# An antibody Fv against a chelicerate profilin

The target is profilin, an actin-binding protein, from Chelicerata: MSWQAYVDNQICSQVSCKIAVIAGLQDGTVWAKYEADEHSKITPEELKAIADTMKNNPGAFQETGIRFGGEKFFCLHAENNLLRGRKGSSALCIVATNTCLLAAATTDGFPPGQLNTVIEKLGDYLRSSNY

The starting antibody Fv has these heavy and light variable domains: VH: QVQLVQSGAEVKKPGSSVKVSCKASGYTFSRHEIHWVRQAPGQGLEWMGEILPLFDNIDYNQRFKGRVTITADESTSTAYMELSSLRSEDTAVYYCARVIRPPTGALDIWGQGTLVTVSS VL: DIVMTQTPLSLSVTPGQPASISCRSSQSLPEYLGNITPHWYLQKPGQSPQLLIYELSNRFSGVPDRFSGSGSGTDFTLKISRVEAEDVGVYYCMQHIDDLITFGQGTKLEIK

Backbone model:
């Protein structure tokens, strides 16, 4: 199945998303995405900036916040391969594998634990498949 | 050894249903997609649909208009394809095949095929 | 739907001679990680299909180096540098974009 099927069937079927994306880790190239409306836009440049900071200095997110989909999230957790954030009642989870970046931001009020489980489980699966 | 072993040949009447099984061995069943592909006599290959058992993630070829149901049972490492409202043009060999890894779609291991004959 | 058109539909080759099979897609096929197509299969007489070439140009394990795949955009080719008797069968190209898998109609290879 396609990358778009993973976004649609594996992420968005279980998580009420403002944005969901699978992208190339090195350049932020979007392989597949879902965006709920015109205010929820993701760009390759934004994704590349996130990936570079996760790789080189993930602690910087605690000072700057996480800019995702044109919004700024408070950083709750930052590691080289895992980023979690919050803006109000919207949650953000970002996972880096060896080759790709998996990210989603929820609509308001969606449980962050469910978001984290879905994104991190898909990340583990892709790593075990040599992504 | 990685293999897919399918259920035996079936003869069916028009309007009935058939359920073909595909038992996997030699790999972690839940982590690989299983695809269903059919081949009518003297014809080419036609994709029917797929399942990734780990997430119960299923896609269908819309040409079958809801006549096909694909399922998996992780406890027995077995995938199933059920085709309902059978017609004579559904006479074909039905294959299951494994994908190497997501999302390549490359089918590296194929079952032996199951002949389904639909005749009045 | 993406249509995959193979030419020729049948060919007859003297052993030791080269063979070339074309596969043309109705739209450009993607070339990024995890979404590189076509794949090529051989179905020998009375057998299930078997993978030959995956992701455009990579030989599957155990496939002799006389088989090669190439192409870009909409035009793709499978070549056999020196045909052997064991190469008899039907060759299929396959693509998978937008959650729809389609095969070419097949090319039957026979020995003269």
């Amino acid at each position: 199945m396609s990358w778009q099927a993973y976004v649609d069937n594996q992420i968005c079927s279980q998580v009420s998303c403002k944005i969901a994306v699978i992208a190339g880790l090195q350049d932020g190239t979007v392989w597949a995405k879902y965006e709920a409306d015109e205010h929820s836009k993701i760009t390759p440049e934004e994704l590349k900036a996130i990936a570079d900071t996760m790789k080189n200095n993930p602690g910087a997110f605690q000072e700057t916040g996480i800019r995702f989909g044109g919004e700024k999230f408070f950083c709750l957790h930052a590691e080289n391969n895992l980023l979690r954030g919050r803006k109000g009642s919207s949650a953000l989870c970002i996972v880096a594998t060896n080759t790709c970046l998996l990210a989603a931001a929820t609509t308001d009020g969606f449980p962050p634990g469910q978001l984290n489980t879905v994104i991190e489980k898909l990340g583990d699966y892709l790593r075990s498949s040599n992504y | 050894q990685v293999q897919l072993v399918q259920s035996g040949a079936e003869v069916k009447k028009p309007g009935s249903s058939v359920k073909v099984s595909c038992k996997a061995s030699g790999y972690t069943f839940s982590r690989h997609e299983i695809h269903w592909v059919r081949q009518a006599p003297g014809q080419g290959l036609e994709w029917m649909g797929e399942i990734l058992p780990l997430f119960d993630n299923i896609d269908y070829n819309q040409r079958f208009k809801g006549r096909v149901t694909i399922t998996a049972d992780e406890s027995t490492s077995t995938a199933y394809m059920e085709l309902s409202s059978l017609r004579s043009e559904d006479t074909a060999v039905y294959y299951c095949a494994r994908v190497i890894r997501p999302p390549t779609g490359a089918l590296d291991i194929w079952g032996q095929g199951t002949l389904v004959t639909v005749s009045s | 739907d993406i249509v995959m058109t193979q030419t020729p539909l049948s060919l007859s080759v003297t052993p030791g001679q080269p063979a070339s099979i074309s596969c043309r897609s109705s739209q450009s096929l993607p070339e990024y990680l995890g979404n590189i197509t076509p794949h090529w299969y051989l179905q020998k007489p009375g057998q299930s299909p078997q993978l030959l070439i995956y992701e455009l140009s990579n030989r599957f394990s155990g496939v002799p180096d006389r088989f090669s795949g190439s192409g870009s955009g909409t035009d793709f080719t499978l070549k056999i540098s020196r045909v052997e008797a064991e190469d008899v069968g039907v060759y299929y190209c396959m693509q998978h974009i937008d959650d729809l898998i389609t095969f070419g109609q097949g090319t039957k290879l026979e020995i003269k």

The site joins profilin's N-terminus (M1, S2) and adjoining helix (W3, A5, Y6, N9, Q10) to its C-terminal helix and tail (L122, Y125, L126, S128, S129, Y131). Alongside lie W31, in a strand, and T99, in a loop.

Numbering runs sequentially along each chain. Antibody residues are marked heavy or light; all others are profilin's. Each step mutates the template, meaning the best design so far. Nothing here is measured: all structures and outcomes are predicted.

## Light L33D

Q: Is the light L33D variant worth pursuing for binding?

A: Not for binding, which is predicted to stay about the same. In CDR-L1, leucine lies against W31, T99 and Y131. Aspartate retains only the W31 contact and the backbone hydrogen bond to W3, while light D99 loses its bond to the S2 backbone. The wider hydrophobic coverage seems dispensable. The template stands.

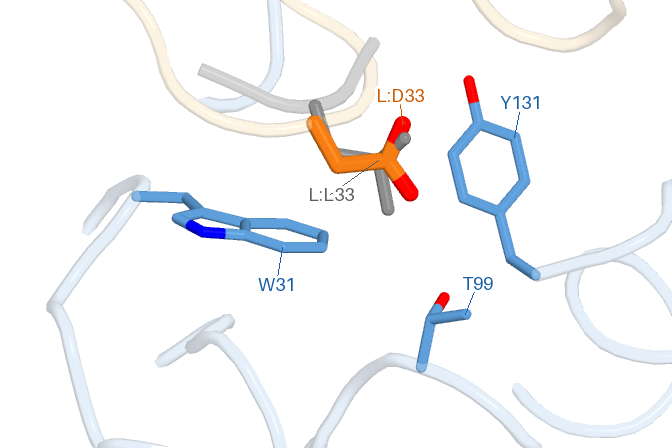
Light L33D beside target W31, T99 and Y131, with the old side chain gray, the new one orange and target residues blue. Only one of the repeated predictions is pictured each time, with dashes for its possible hydrogen bonds; only those that persist from model to model count as bonds in the text.

## Heavy P103G

Q: True or false: heavy P103G makes the antibody a weaker binder of profilin.

A: False, it becomes a stronger binder in the prediction. This CDR-H3 proline rests on W3, Y6 and Y131, whereas glycine only grazes the N-terminal region. Nearby, the backbone hydrogen bond to W3 passes from light L33 to light G34, and heavy N57 switches its bond from N9 to Q10. Removing proline's rigid ring may let the loops settle more comfortably. The mutation enters the template.

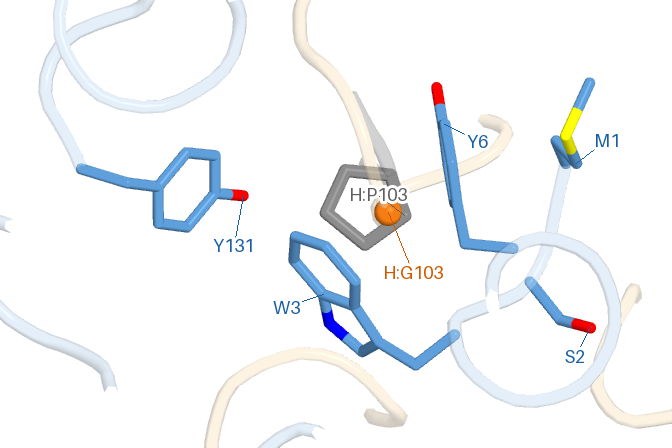
Heavy P103G with target M1, S2, W3, Y6 and Y131.

## Heavy R31Y

Q: Could you estimate whether heavy R31Y strengthens, weakens or preserves binding?

A: It preserves binding, by this estimate. In CDR-H1, both residues lean on Y125 and hydrogen-bond to it through their own backbone. Tyrosine replaces arginine's hydrogen bond to S128 with packing, apparently an even trade. The template keeps arginine.

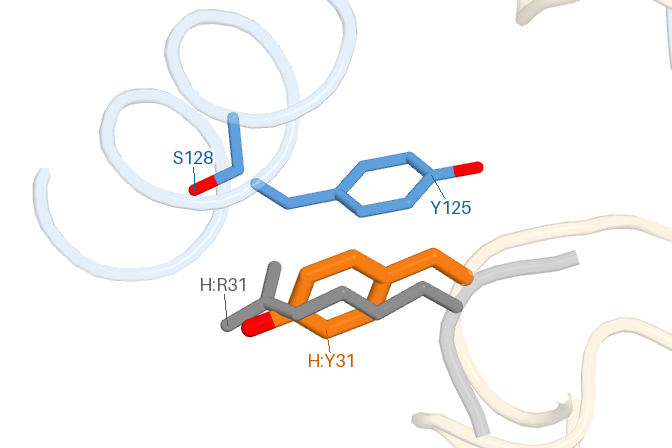
Heavy R31Y with target Y125 and S128.

## Heavy G103T

Q: Determine whether binding rises after heavy G103T.

A: No, predicted binding stays flat. Threonine restores CDR-H3 packing against W3 and Y6 and hydrogen-bonds to Y131, but heavy P102 loses touch with Y6 and L126. Since threonine does about as well as glycine, proline's drawback is probably its backbone constraint more than its bulk. Glycine remains in the template.

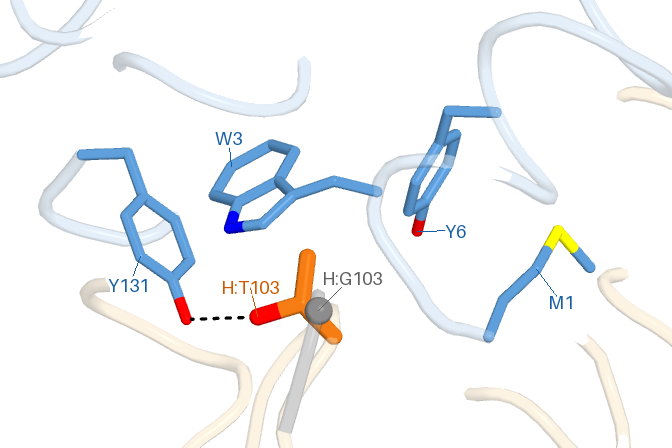
Heavy G103T with target M1, W3, Y6 and Y131.

## Heavy L52M/P102V

Q: Characterise the binding outcome of heavy L52M/P102V.

A: Impaired binding is predicted. Methionine in CDR-H2 meets Y125 just as leucine does. Valine in CDR-H3 keeps proline's contacts with Y6, Y125, L126 and Y131, including the backbone bond to Y131, but loses S129. Proline may help shape the loop here, although the two mutations cannot be judged separately. Neither is kept.

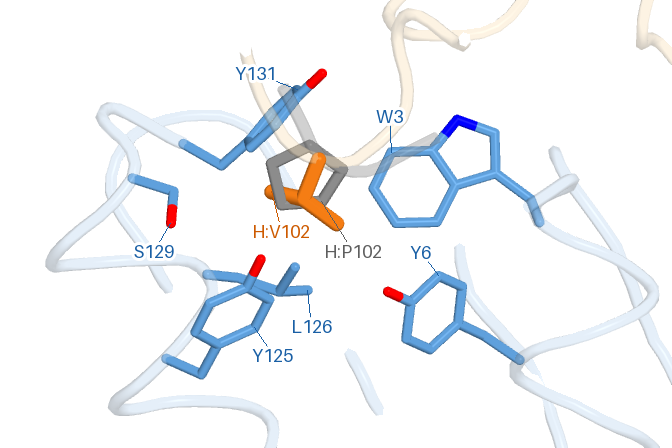
Heavy P102V with target W3, Y6, Y125, L126, S129 and Y131.

## Heavy N57Y

Q: Is heavy N57Y worth pursuing for binding?

A: Yes, it is predicted to bind better. The CDR-H2 asparagine touches M1 and hydrogen-bonds to Q10; tyrosine gives up that bond and lies against M1 and N9. Light H96 now reaches M1 and light D99 bonds to the S2 backbone, though some packing elsewhere lapses. The aromatic ring plausibly helps seat profilin's N-terminus between the chains. Tyrosine joins the template.

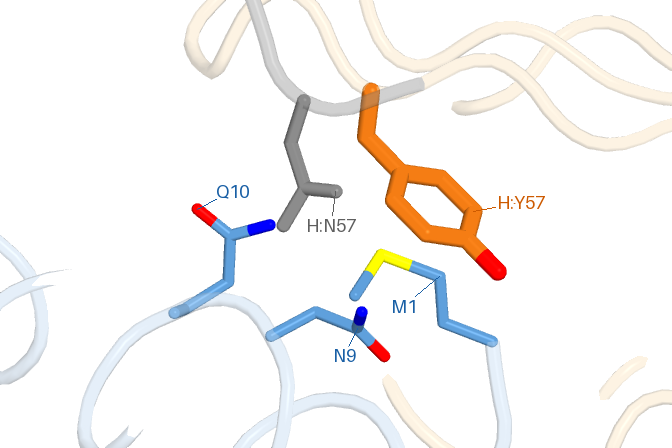
Heavy N57Y with target M1, N9 and Q10.

## Heavy F55M

Q: True or false: heavy F55M weakens binding to profilin.

A: False; computed binding barely shifts. Phenylalanine in CDR-H2 spans Q10, K121, L122 and Y125, while methionine reaches only Q10 and Y125. A flexible hydrophobic side chain bridging the two helices appears sufficient. The template is unchanged.

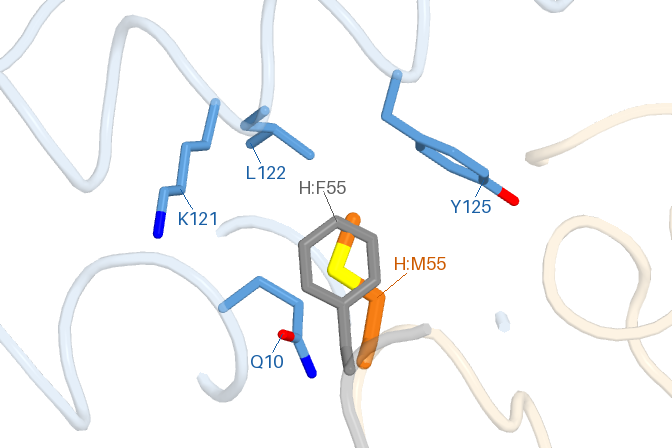
Heavy F55M with target Q10, K121, L122 and Y125.

## Heavy P102M

Q: What is your best estimate: does heavy P102M strengthen, weaken or preserve binding?

A: It weakens binding, by this estimate. Methionine keeps all of this CDR-H3 proline's partners and adds W3. Elsewhere, light H96 leaves M1 while other contacts form, so contacts alone do not explain the decline. As with valine, the cost may lie in losing a ring that holds the loop in shape. Proline stays.

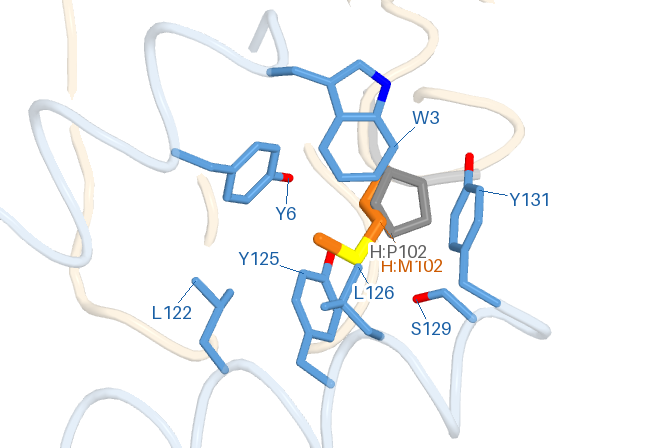
Heavy P102M with target W3, Y6, L122, Y125, L126, S129 and Y131.

## Heavy Y57W

Q: Determine whether binding rises after heavy Y57W.

A: No, modelled binding falls. Tryptophan keeps M1 but trades N9 for Y6 and Q10, hydrogen-bonding to the latter. Its larger ring may fit less comfortably between CDR-H2 and the N-terminal helix. Asparagine also bonds to Q10 and also trails tyrosine, so that bond seems a poor guide. The template retains tyrosine.

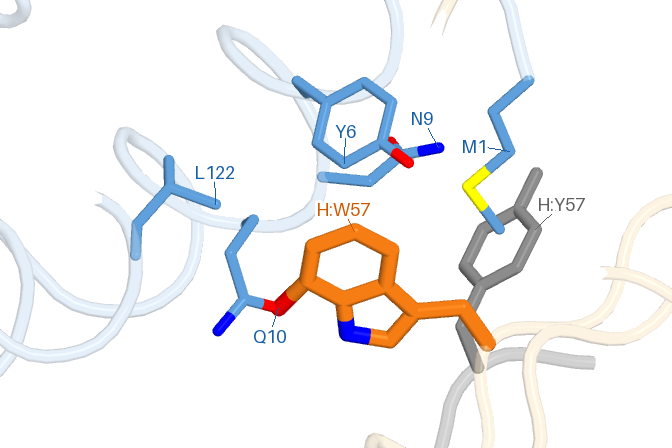
Heavy Y57W with target M1, Y6, N9, Q10 and L122.

## Heavy F55M/light Y32V

Q: Characterise the binding outcome of heavy F55M/light Y32V.

A: Essentially unchanged binding is expected. Methionine again holds Q10 and Y125 while releasing K121 and L122. In CDR-L1, tyrosine rests against W31, whereas the shorter valine merely brushes V30 and W31. This suggests that the aromatic pairing with W31 contributes little. Neither mutation is carried forward.

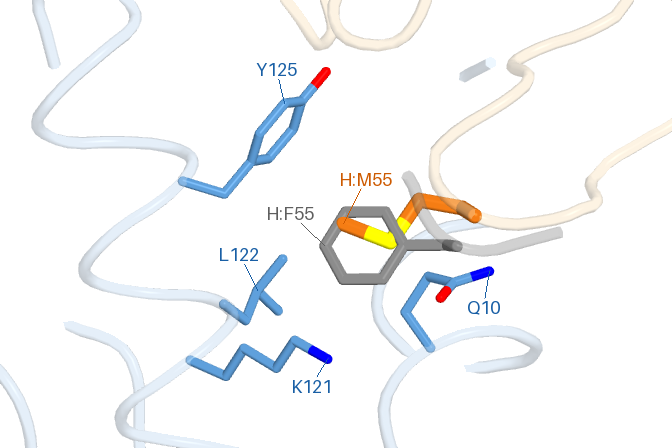
Heavy F55M, one mutation of the pair, with target Q10, K121, L122 and Y125.

## Heavy E33R/Y57V

Q: Is the heavy E33R/Y57V variant worth pursuing for binding?

A: No, it is predicted to bind worse. The CDR-H1 glutamate hydrogen-bonds to Y6 and the M1 backbone; arginine touches both residues without bonding. Valine in CDR-H2 meets N9 and Q10 but loses M1. Heavy E50 and light D99 also lose their bonds to the backbone of M1 and S2, respectively. A positive side chain probably suits the positively charged amino terminus poorly, but removing tyrosine could matter too. The template stands.

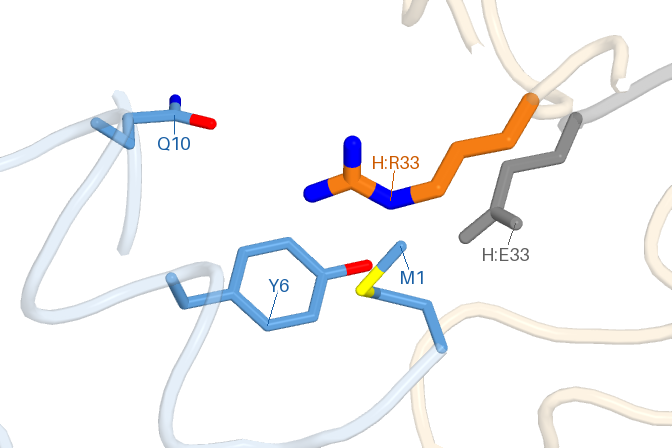
Heavy E33R with target M1, Y6 and Q10.

## Heavy E50F

Q: True or false: heavy E50F makes the antibody a weaker binder.

A: True, it becomes weaker in the model. This CDR-H2 glutamate hydrogen-bonds to the M1 backbone. Phenylalanine can only press against M1, and light H96 loses its own contact there. New hydrogen bonds from heavy Y57 to N9 and from light N35 to the W3 backbone apparently fail to compensate, suggesting that the terminus prefers an acidic partner. Glutamate stays.

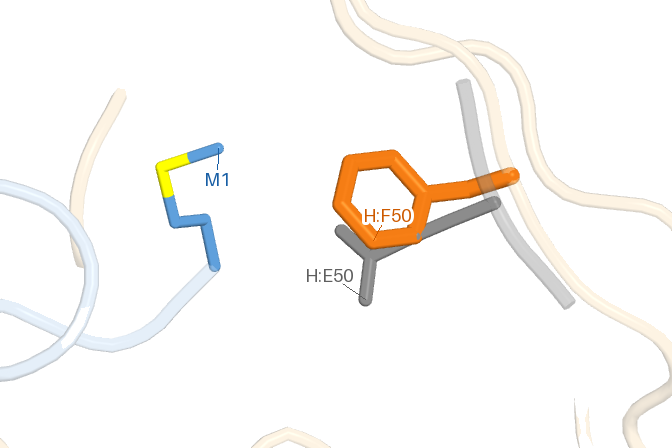
Heavy E50F with target M1.

## Heavy H32Y/light H96F

Q: Could you estimate whether heavy H32Y/light H96F strengthens, weakens or preserves binding?

A: The pair strengthens it, by this estimate. In CDR-L3, phenylalanine extends histidine's M1 contact to include S2. Heavy position 32, in CDR-H1, has no lasting contact with profilin before or after, but neighbouring heavy R31 gains a hydrogen bond to S129, while heavy F55 releases K121. Better nonpolar packing at the N-terminus, an indirect adjustment of CDR-H1, or both could be responsible. Both mutations enter the template.

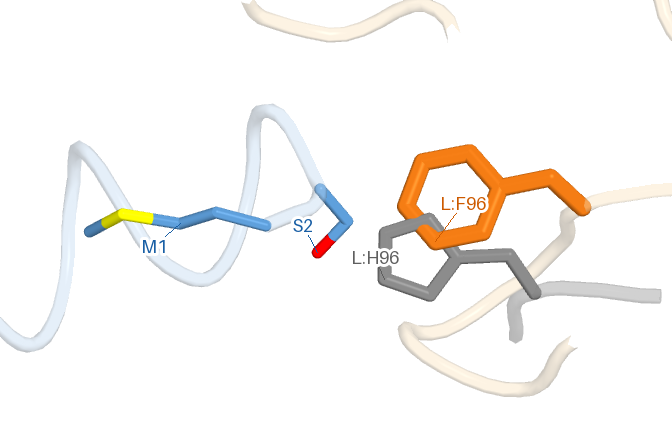
Light H96F with target M1 and S2.

## Light G34A/D99N

Q: Determine whether binding rises after light G34A/D99N.

A: No, computed binding stays level. In CDR-L1, alanine exchanges glycine's backbone bond to W3 for contact with W31. In CDR-L3, asparagine keeps the bond to the S2 backbone but drops aspartate's other interactions with S2. The negative charge seems unnecessary here, unless the mutations offset each other. Neither is adopted.

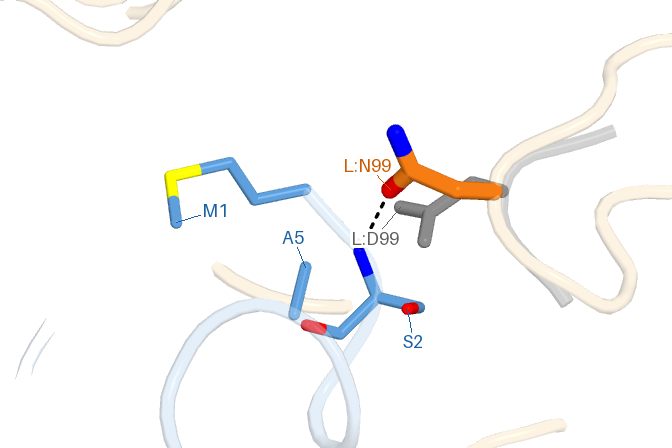
Light D99N with target M1, S2 and A5.

## Heavy H32Y/N57Y/P103G with light H96F

The best design overall carries these four mutations and is predicted to bind far better than the starting antibody, with a confidently modelled interface.

Its sequence is: VH: QVQLVQSGAEVKKPGSSVKVSCKASGYTFSRYEIHWVRQAPGQGLEWMGEILPLFDYIDYNQRFKGRVTITADESTSTAYMELSSLRSEDTAVYYCARVIRPGTGALDIWGQGTLVTVSS VL: DIVMTQTPLSLSVTPGQPASISCRSSQSLPEYLGNITPHWYLQKPGQSPQLLIYELSNRFSGVPDRFSGSGSGTDFTLKISRVEAEDVGVYYCMQFIDDLITFGQGTKLEIK

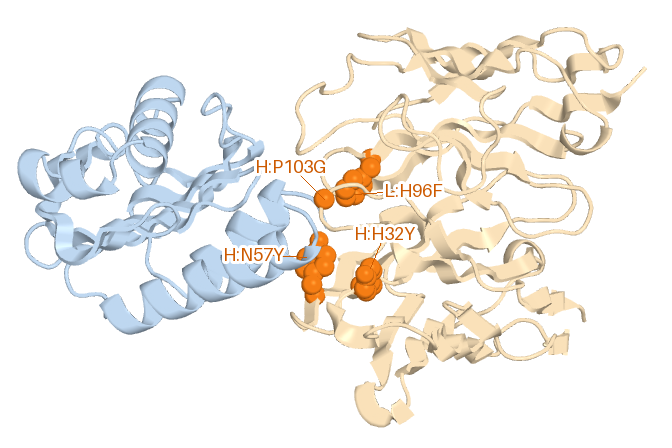
The whole final complex, with profilin pale blue, the antibody pale orange and side chains that differ from the start as orange spheres.

## What this profilin wants from a binder

The predictions favor surrounding profilin's N-terminus with acidic and aromatic side chains. Heavy E33 and heavy E50 hydrogen-bond to the M1 backbone, while heavy Y57 covers M1, A5 and N9. Light F96 lies against M1 and S2, though its benefit is seen only together with heavy Y32.

In CDR-H3, they favor proline at heavy 102, against Y6 and the C-terminal residues, followed by glycine or threonine at heavy 103. Y125 is covered by heavy R31, heavy L54 and heavy F55. Tyrosine at heavy 31 and methionine at heavy 55 are tolerated, as are the tested CDR-L1 changes near W31.

The predictions argue against proline at heavy 103, methionine at heavy 102, tryptophan at heavy 57 and phenylalanine at heavy 50. Heavy E33R/Y57V and heavy L52M/P102V are disfavored as pairs. Extra contacts alone do not ensure better predicted binding; loop shape and suitable partners for the N-terminus appear to matter more.